# Fitting a minibinder to a YbjN domain

How can one small protein satisfy greasy side chains, negative charges and polar backbone all at once? This site on a bacterial YbjN domain-containing protein places nonpolar Val77, Ala106 and Met113 near acidic Glu109 and Glu117, with a loop at Ala75–Val77 offering backbone hydrogen bonds. All structures and binding effects here are computed, and none has been measured.

Target: MRTKEDVEQYLIDLDTDYEVVDEGLYRLIDDVQDVEDIFVHVTGPLVIFSVRLMKVPTHNIEAFYRKLLELNATALVAGAYGIDGNDVMITDTLQLENLDYNEFLASIESLAMAINEHYPMLKKMTAQ

Starting binder: DDDDDDIDEAIERAAAMAEIFLKKRGFDDEDAVDEVIERFARLLRDRGIDDITEDDLRRIVKDVMPDLDDDVIDRFVNIVFYTFWMYLR

Backbone model:
């Protein structure tokens, strides 16, 4: 059985800078590109990995949303694209109780891979 | 020695990512993924990191997991190579 303290140990083992933003909420500090940092949130029985990728465009919206759904179905290793207000998010939600280090890493790796592979193409769609 | 440890870690991470990807698509055969990764690791040892290609891995995947659609195989290969090189960079 895993606890919040186990997740904090995973963050230490990850060997990257992180900031405690609030109880159970950690911001991975990796000053990479125009994209915001990845957040890890331990809340009740859940561990939620998330990143805000970009703003929803004001035009070409149908094609943009369709692409996000296609990426959810075919391209992501873990997690899913979603919309939170005016922001495009990638979110992966896991159970704290069974979360081992390999799964913890895989969620972070999945978000990082998605950002690296998808952000340039999605941003280009927003400029059209 | 240090290079071998880095390569082993990169392979382990690639295997984990690939397994999650396939499980999400209903293919939950850990032994098959392990076999693919083991063959890939042997090929890396025999040829060296600079002489291995995505086609090499694609052929291994097709041989071990012939029931996977080509699109799934292509994505699997892409995930393994991306993760592998990310850890060796």
């Amino acid at each position: 059985m895993r606890t919040k303290e186990d997740v904090e140990q995973y963050l230490i083992d990850l060997d990257t800078d992180y900031e405690v933003v609030d109880e159970g909420l950690y911001r991975l500090i990796d000053d990479v590109q125009d994209v915001e940092d990845i957040f890890v949130h331990v809340t009740g029985p859940l561990v939620i990995f998330s990143v805000r990728l970009m703003k929803v465009p004001t035009h070409n919206i149908e094609a943009f949303y369709r692409k996000l759904l296609e990426l959810n179905a075919t391209a992501l290793v873990a997690g899913a694209y979603g919309i939170d207000g005016n922001d495009v998010m990638i979110t992966d939600t896991l159970q704290l109780e069974n979360l081992d280090y390999n799964e913890f890493l895989a969620s972070i790796e999945s978000l990082a891979m998605a950002i690296n592979e998808h952000y340039p193409m999605l941003k280009k769609m927003t400029a059209q | 020695d240090d290079d071998d440890d880095d390569i082993d870690e990169a392979i382990e991470r690639a295997a984990a990512m690939a397994e999650i990807f396939l499980k999400k698509r209903g293919f939950d055969d850990e032994d098959a993924v392990d076999e693919v990764i083991e063959r890939f690791a042997r090929l890396l040892r025999d040829r060296g990191i600079d002489d291995i290609t995505e086609d090499d891995l694609r052929r291994i995947v097709k041989d071990v997991m012939p029931d996977l659609d080509d699109d799934v195989i292509d994505r699997f290969v892409n995930i393994v190579f991306y993760t592998f090189w990310m850890y060796l960079r």

The binder meets the site with helices 1 and 4. Every swap is in the binder, and each mutant is compared with the parent sequence, the best design up to that point.

## Helix 1 and its neighbours

Problem: What does Arg13Phe/Phe21Tyr/Arg25Thr do to the starting binder?

Solution: Predicted affinity is lower, and no reliable complex emerges. In the parent, Arg13 forms a salt bridge with target Glu109 and hydrogen-bonds to Asn102, Arg25 bonds to the target backbone at Ala73 and Thr74, and Phe21 grazes the loop. Losing the arginines' polar reach is a plausible cause.

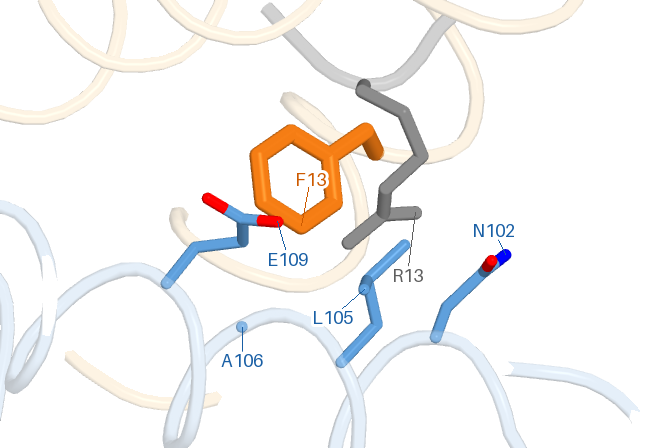
Arg13Phe near Asn102, Leu105 and Glu109, with the old side chain gray, the new one orange and target residues blue. Only one of the repeated predictions is pictured each time, with dashes for its possible hydrogen bonds; the text counts only contacts that most of the models share.

Problem: How does Arg13Glu/Phe21Trp/Tyr82Leu fare?

Solution: Computed binding goes down, with the binder's placement uncertain. Glu13 would set a negative charge against target Glu109, and leucine may cover target Met113 and Asn116 less well than Tyr82 does. Neither effect is separated from the bulkier Trp21.

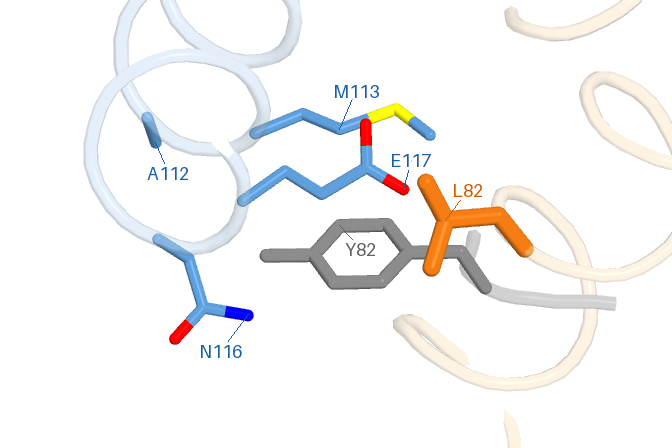
Tyr82Leu, overlaid on the parent's position, near target Met113 and Asn116.

Problem: What follows from Phe21Leu/Met86Glu?

Solution: This mutant is a poorer predicted binder and has no dependable docked structure. Met86 rests against target Glu109, so a glutamate there could be repelled. Shrinking Phe21 may also matter, light though its contacts are.

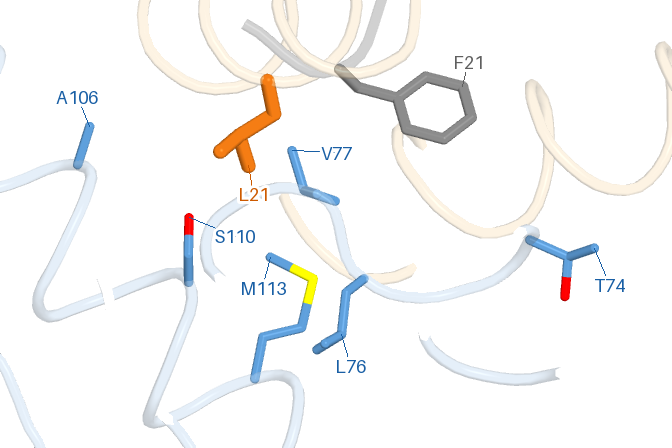
Phe21Leu near target Thr74, Leu76 and Val77.

## The rim and centre of the site

Problem: What is the effect of Ala16Thr/Ile49Pro?

Solution: It brings a predicted gain and becomes the parent sequence. Ala16 has no lasting target contact, whereas Thr16 touches target Asn102 and hydrogen-bonds to it. Binder Arg25 also gains a bond to the backbone of target Leu76. Pro49 makes no steady contact but might stiffen its own loop, so the credit cannot be assigned.

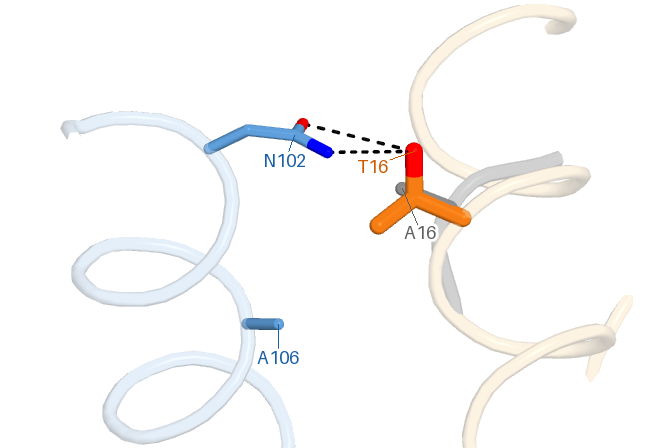
Ala16Thr near target Asn102 and Ala106.

Problem: How does Ile20Ala/Ile79Tyr/Tyr82Phe compare?

Solution: Predicted affinity is far lower, and the complex cannot be modelled with confidence. Both isoleucines contact target Val77, and Ile79 also meets target Met113, as does Tyr82. Alanine could leave a cavity while Tyr79 crowds the same nonpolar patch.

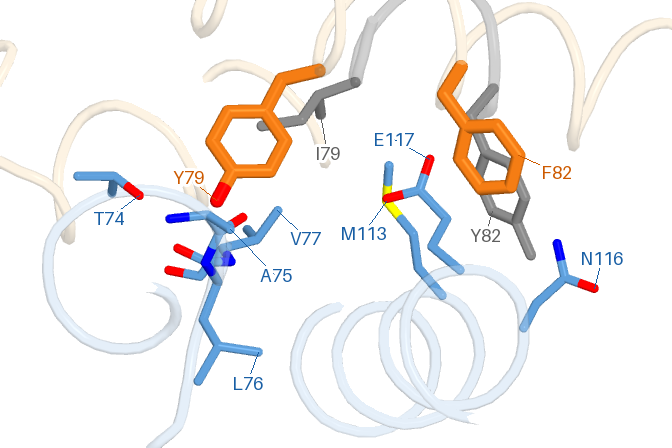
Tyr82Phe and Ile79Tyr, overlaid on the parent's position, near target Val77, Met113 and Asn116.

Problem: What happens with Met17Leu/Arg75Val/Thr83Ile?

Solution: Computed binding goes up, and these swaps are carried forward. Leu17 keeps methionine's contacts with target Val77, Ala106 and Glu109, and Ile83 newly brushes Glu109. Binder Val75 still touches target Ala75 but gives up arginine's backbone hydrogen bond there and its salt bridge to Glu117. Better nonpolar fit may outweigh those losses, although contacts also shift along helix 1.

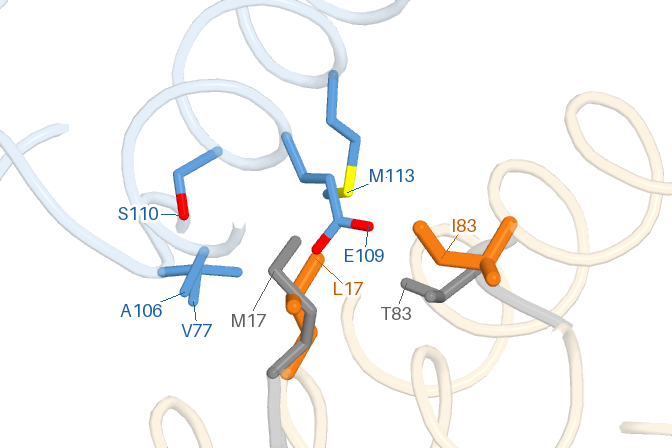
Met17Leu and Thr83Ile near target Val77, Ala106 and Glu109.

Problem: What does Arg25Asp/Ile79Met do?

Solution: The result is a large predicted loss. Arg25 lies against target Thr74 and bonds to its backbone, while the short, acidic Asp25 holds no steady contact. Met79 still reaches target Val77 and Met113, which points toward position 25, though methionine's different shape may contribute.

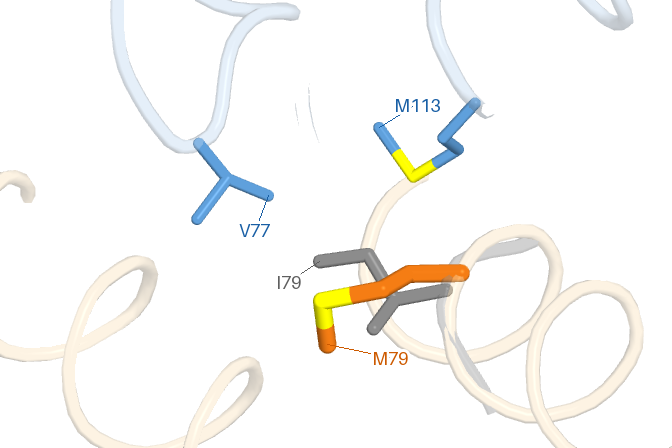
Ile79Met near target Val77 and Met113.

## Along helix 4

Problem: What does Tyr82Phe do alone?

Solution: It makes a better predicted binder, the new parent sequence. Both rings lie against target Ala112, Met113 and Asn116. Tyrosine's hydroxyl has no hydrogen bond to the target, so removing it probably spares the cost of stripping water from an unpaired polar group. The earlier loss with this swap therefore likely came from its companions.

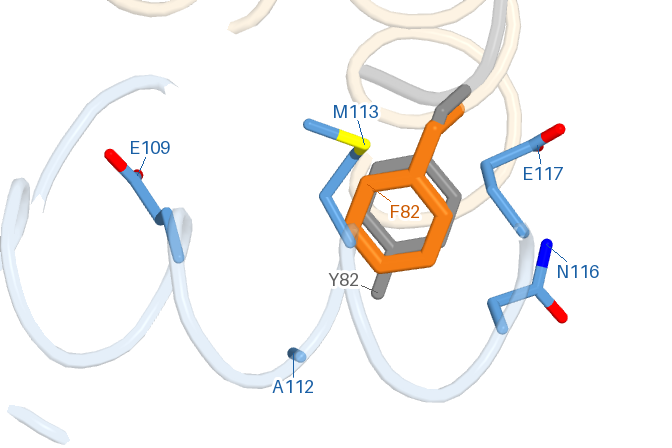
Tyr82Phe near target Ala112, Met113 and Asn116.

Problem: How does Val72Tyr/Asn78Lys perform?

Solution: Predicted affinity is essentially unchanged, so the parent stays. Tyr72 adds a contact with target Thr74, and Lys78 leans on target Glu117 as asparagine does. Binder Phe21 settles against the target, but Lys24 and Arg25 lose some backbone bonds while Arg25 gains another, so the changes may cancel.

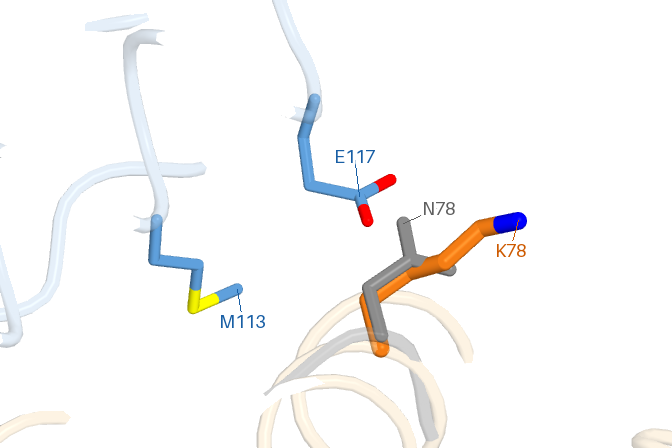
Asn78Lys near target Met113 and Glu117.

Problem: What about Asp2Val/Asn78Lys/Phe81Met?

Solution: Computed binding rises, making this the parent sequence. The contacts do not explain why: positions 2 and 81 have no steady target partner before or after, and position 78 still touches target Glu117. Lysine's charge suits that neighbour, but no salt bridge appears, and the previous mutant carried it without a gain.

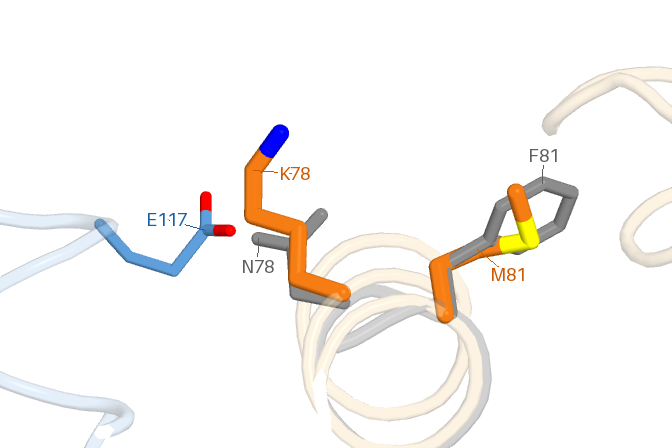
Asn78Lys and Phe81Met near target Glu117.

## The binding face of helix 1

Problem: What comes of Leu17Ile/Ile20Met/Phe21Leu?

Solution: Predicted affinity is much lower. Ile17 keeps leucine's partners and Met20 adds target Ala106, but Leu21 no longer grazes target Leu76. Binder Lys24 loses its bond to the backbone of target Val77, and binder Ile79 loses touch with that residue. The reshaped side chains seem to unseat the target loop despite remaining nonpolar.

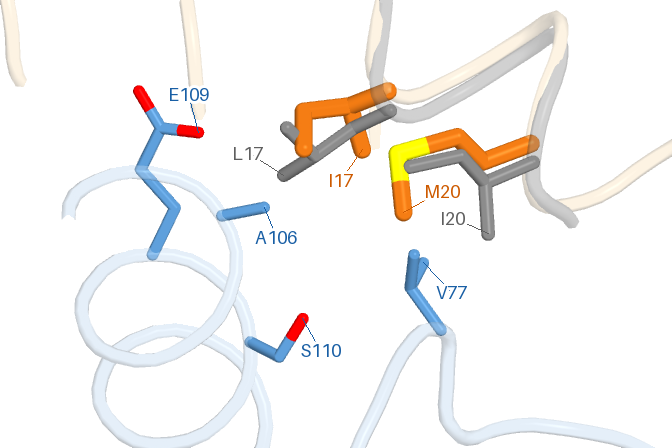
Leu17Ile and Ile20Met near target Val77, Ala106 and Glu109.

Problem: How does Arg13Trp/Lys78His fare?

Solution: Computed binding falls sharply, leaving no trustworthy arrangement of the chains. Tryptophan cannot reproduce Arg13's salt bridge to target Glu109, and largely neutral histidine removes the charge beside target Glu117. Either could contribute.

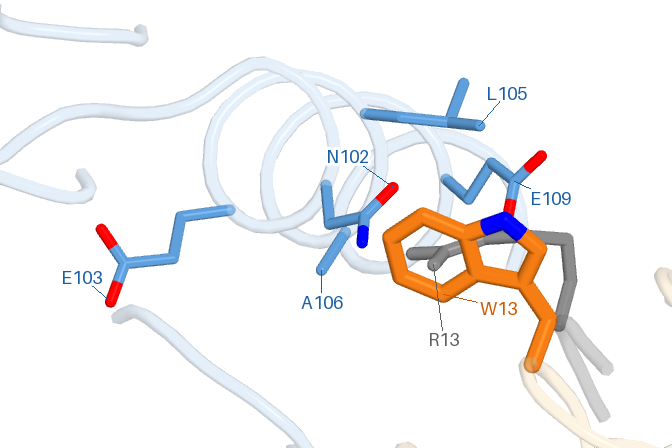
Arg13Trp near target Asn102, Leu105 and Glu109.

Problem: What is the effect of Leu17Phe?

Solution: This single swap causes a large predicted loss, and the binder finds no convincing placement. Leu17 sits among target Val77, Ala106 and Glu109. Since methionine also fits there, the broad, rigid ring is probably too bulky.

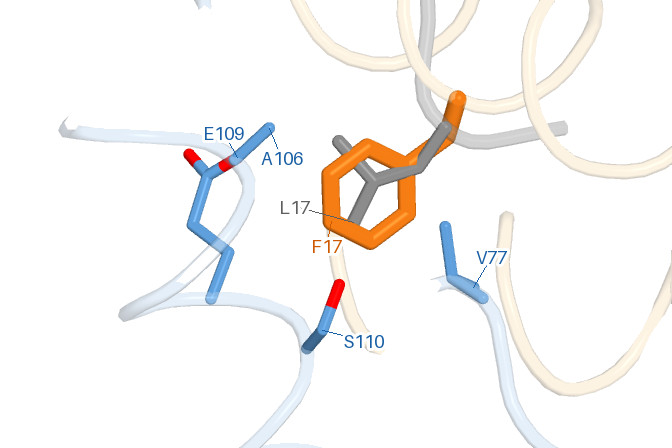
Leu17Phe near target Val77, Ala106 and Glu109.

Problem: What is the effect of Thr16Tyr?

Solution: Computed binding stays about level, and the swap is not kept. In this parent Thr16 only skims target Asn102, while Tyr16 rests on both Asn102 and Ala106. The position apparently has room for a ring but gains little from the extra contact.

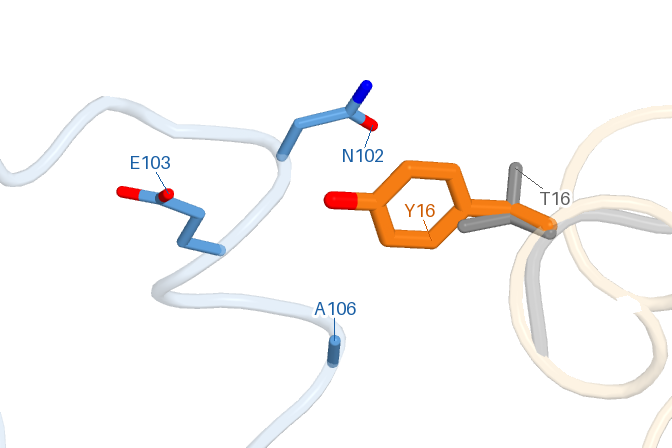
Thr16Tyr near target Asn102 and Ala106.

## Across both helices

Problem: What follows from Arg13Lys/Lys78Glu/Ile79Leu?

Solution: The mutant is a much poorer predicted binder, with no reliable complex. Lys13 keeps the charge but lacks arginine's branched tip, which may be needed to engage target Asn102 and Glu109 together. Glu78 could also repel target Glu117, and Leu79 alters the shape facing target Val77 and Met113.

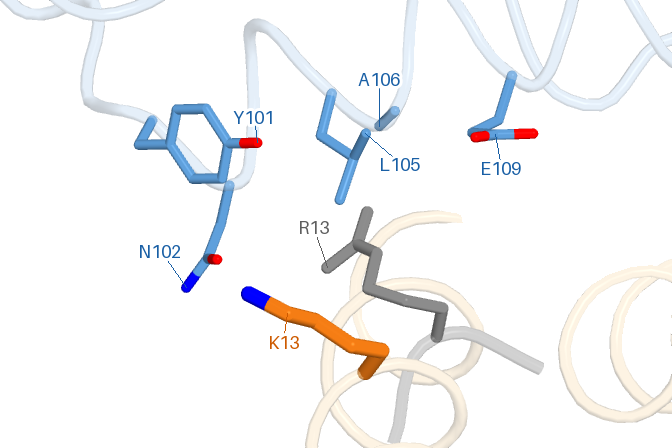
Arg13Lys near target Asn102, Leu105 and Glu109.

Problem: How does Arg13Asn/Phe21Trp/Phe82Leu compare?

Solution: Predicted affinity drops steeply, and the docking is uncertain. Asparagine is short and uncharged, so it cannot replace the salt bridge to target Glu109. Trp21 may crowd the target loop, while Leu82 removes the ring lying over target Met113.

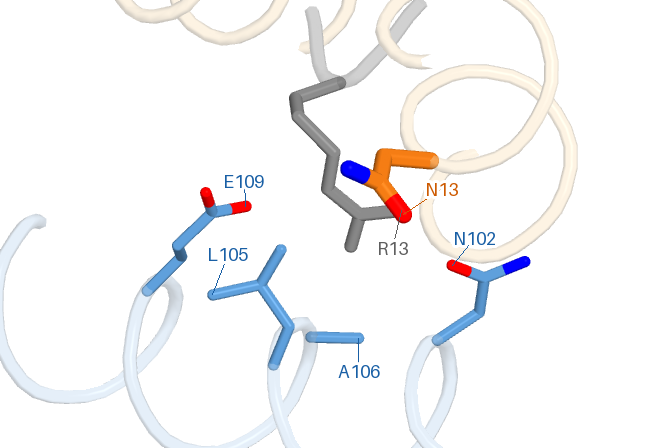
Arg13Asn near target Asn102, Leu105 and Glu109.

Problem: What happens with Lys78Ile/Ile79Leu/Phe82Trp?

Solution: Computed binding goes far down. All three positions keep their target partners, and Trp82 extends to target Glu109. Binder Arg13, Ile83 and Met86, however, lose their close packing against that glutamate, suggesting that the larger ring displaces them. The lost charge at 78 and the reshaped 79 may add to the cost.

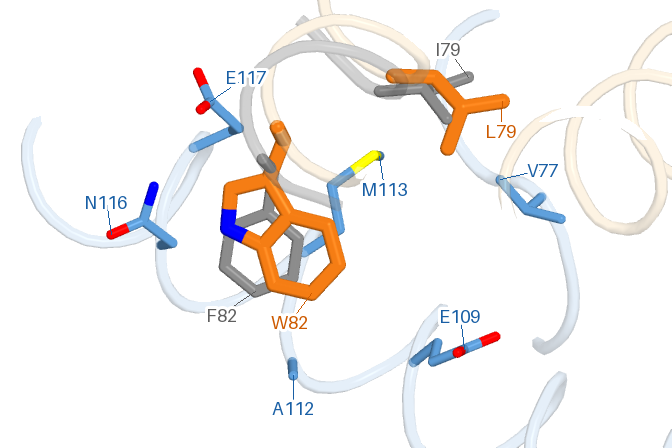
Phe82Trp and Ile79Leu near target Val77, Glu109 and Met113.

## What this target wants

The best design is the parent sequence established by Asp2Val/Asn78Lys/Phe81Met. It also carries Ala16Thr/Met17Leu/Ile49Pro/Arg75Val/Tyr82Phe/Thr83Ile, and its predicted affinity is far higher than at the start, with a confidently modelled interface.

Final binder: DVDDDDIDEAIERAATLAEIFLKKRGFDDEDAVDEVIERFARLLRDRGPDDITEDDLRRIVKDVMPDLDDDVIDVFVKIVMFIFWMYLR

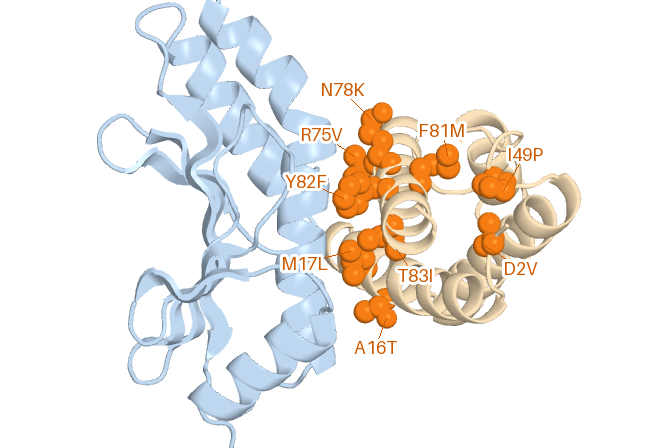
The final complex, with the target pale blue, the binder pale orange and side chains that differ from the start as orange spheres.

The predictions favor a closely fitted nonpolar centre: binder Leu17, Ile20 and Ile79 around target Val77, and Phe82, without a hydroxyl, over target Met113. Around target Glu109 they favor Arg13's charge, Tyr87's hydrogen bond and contact from Ile83 and Met86. Long hydrogen-bond donors, Lys24 and Arg25, suit the target backbone around Thr74–Val77. Binder Val75 and Lys78 cover the edge by target Ala75 and Glu117, and position 16 tolerates varied sizes.

The predictions argue most directly against a ring at 17. With less certainty, because the swaps came in groups, they discourage replacing Arg13, Phe21 or Ile79, enlarging Phe82, and placing acids at 13, 25, 78 or 86. On this surface, fit appears to matter more than added contact.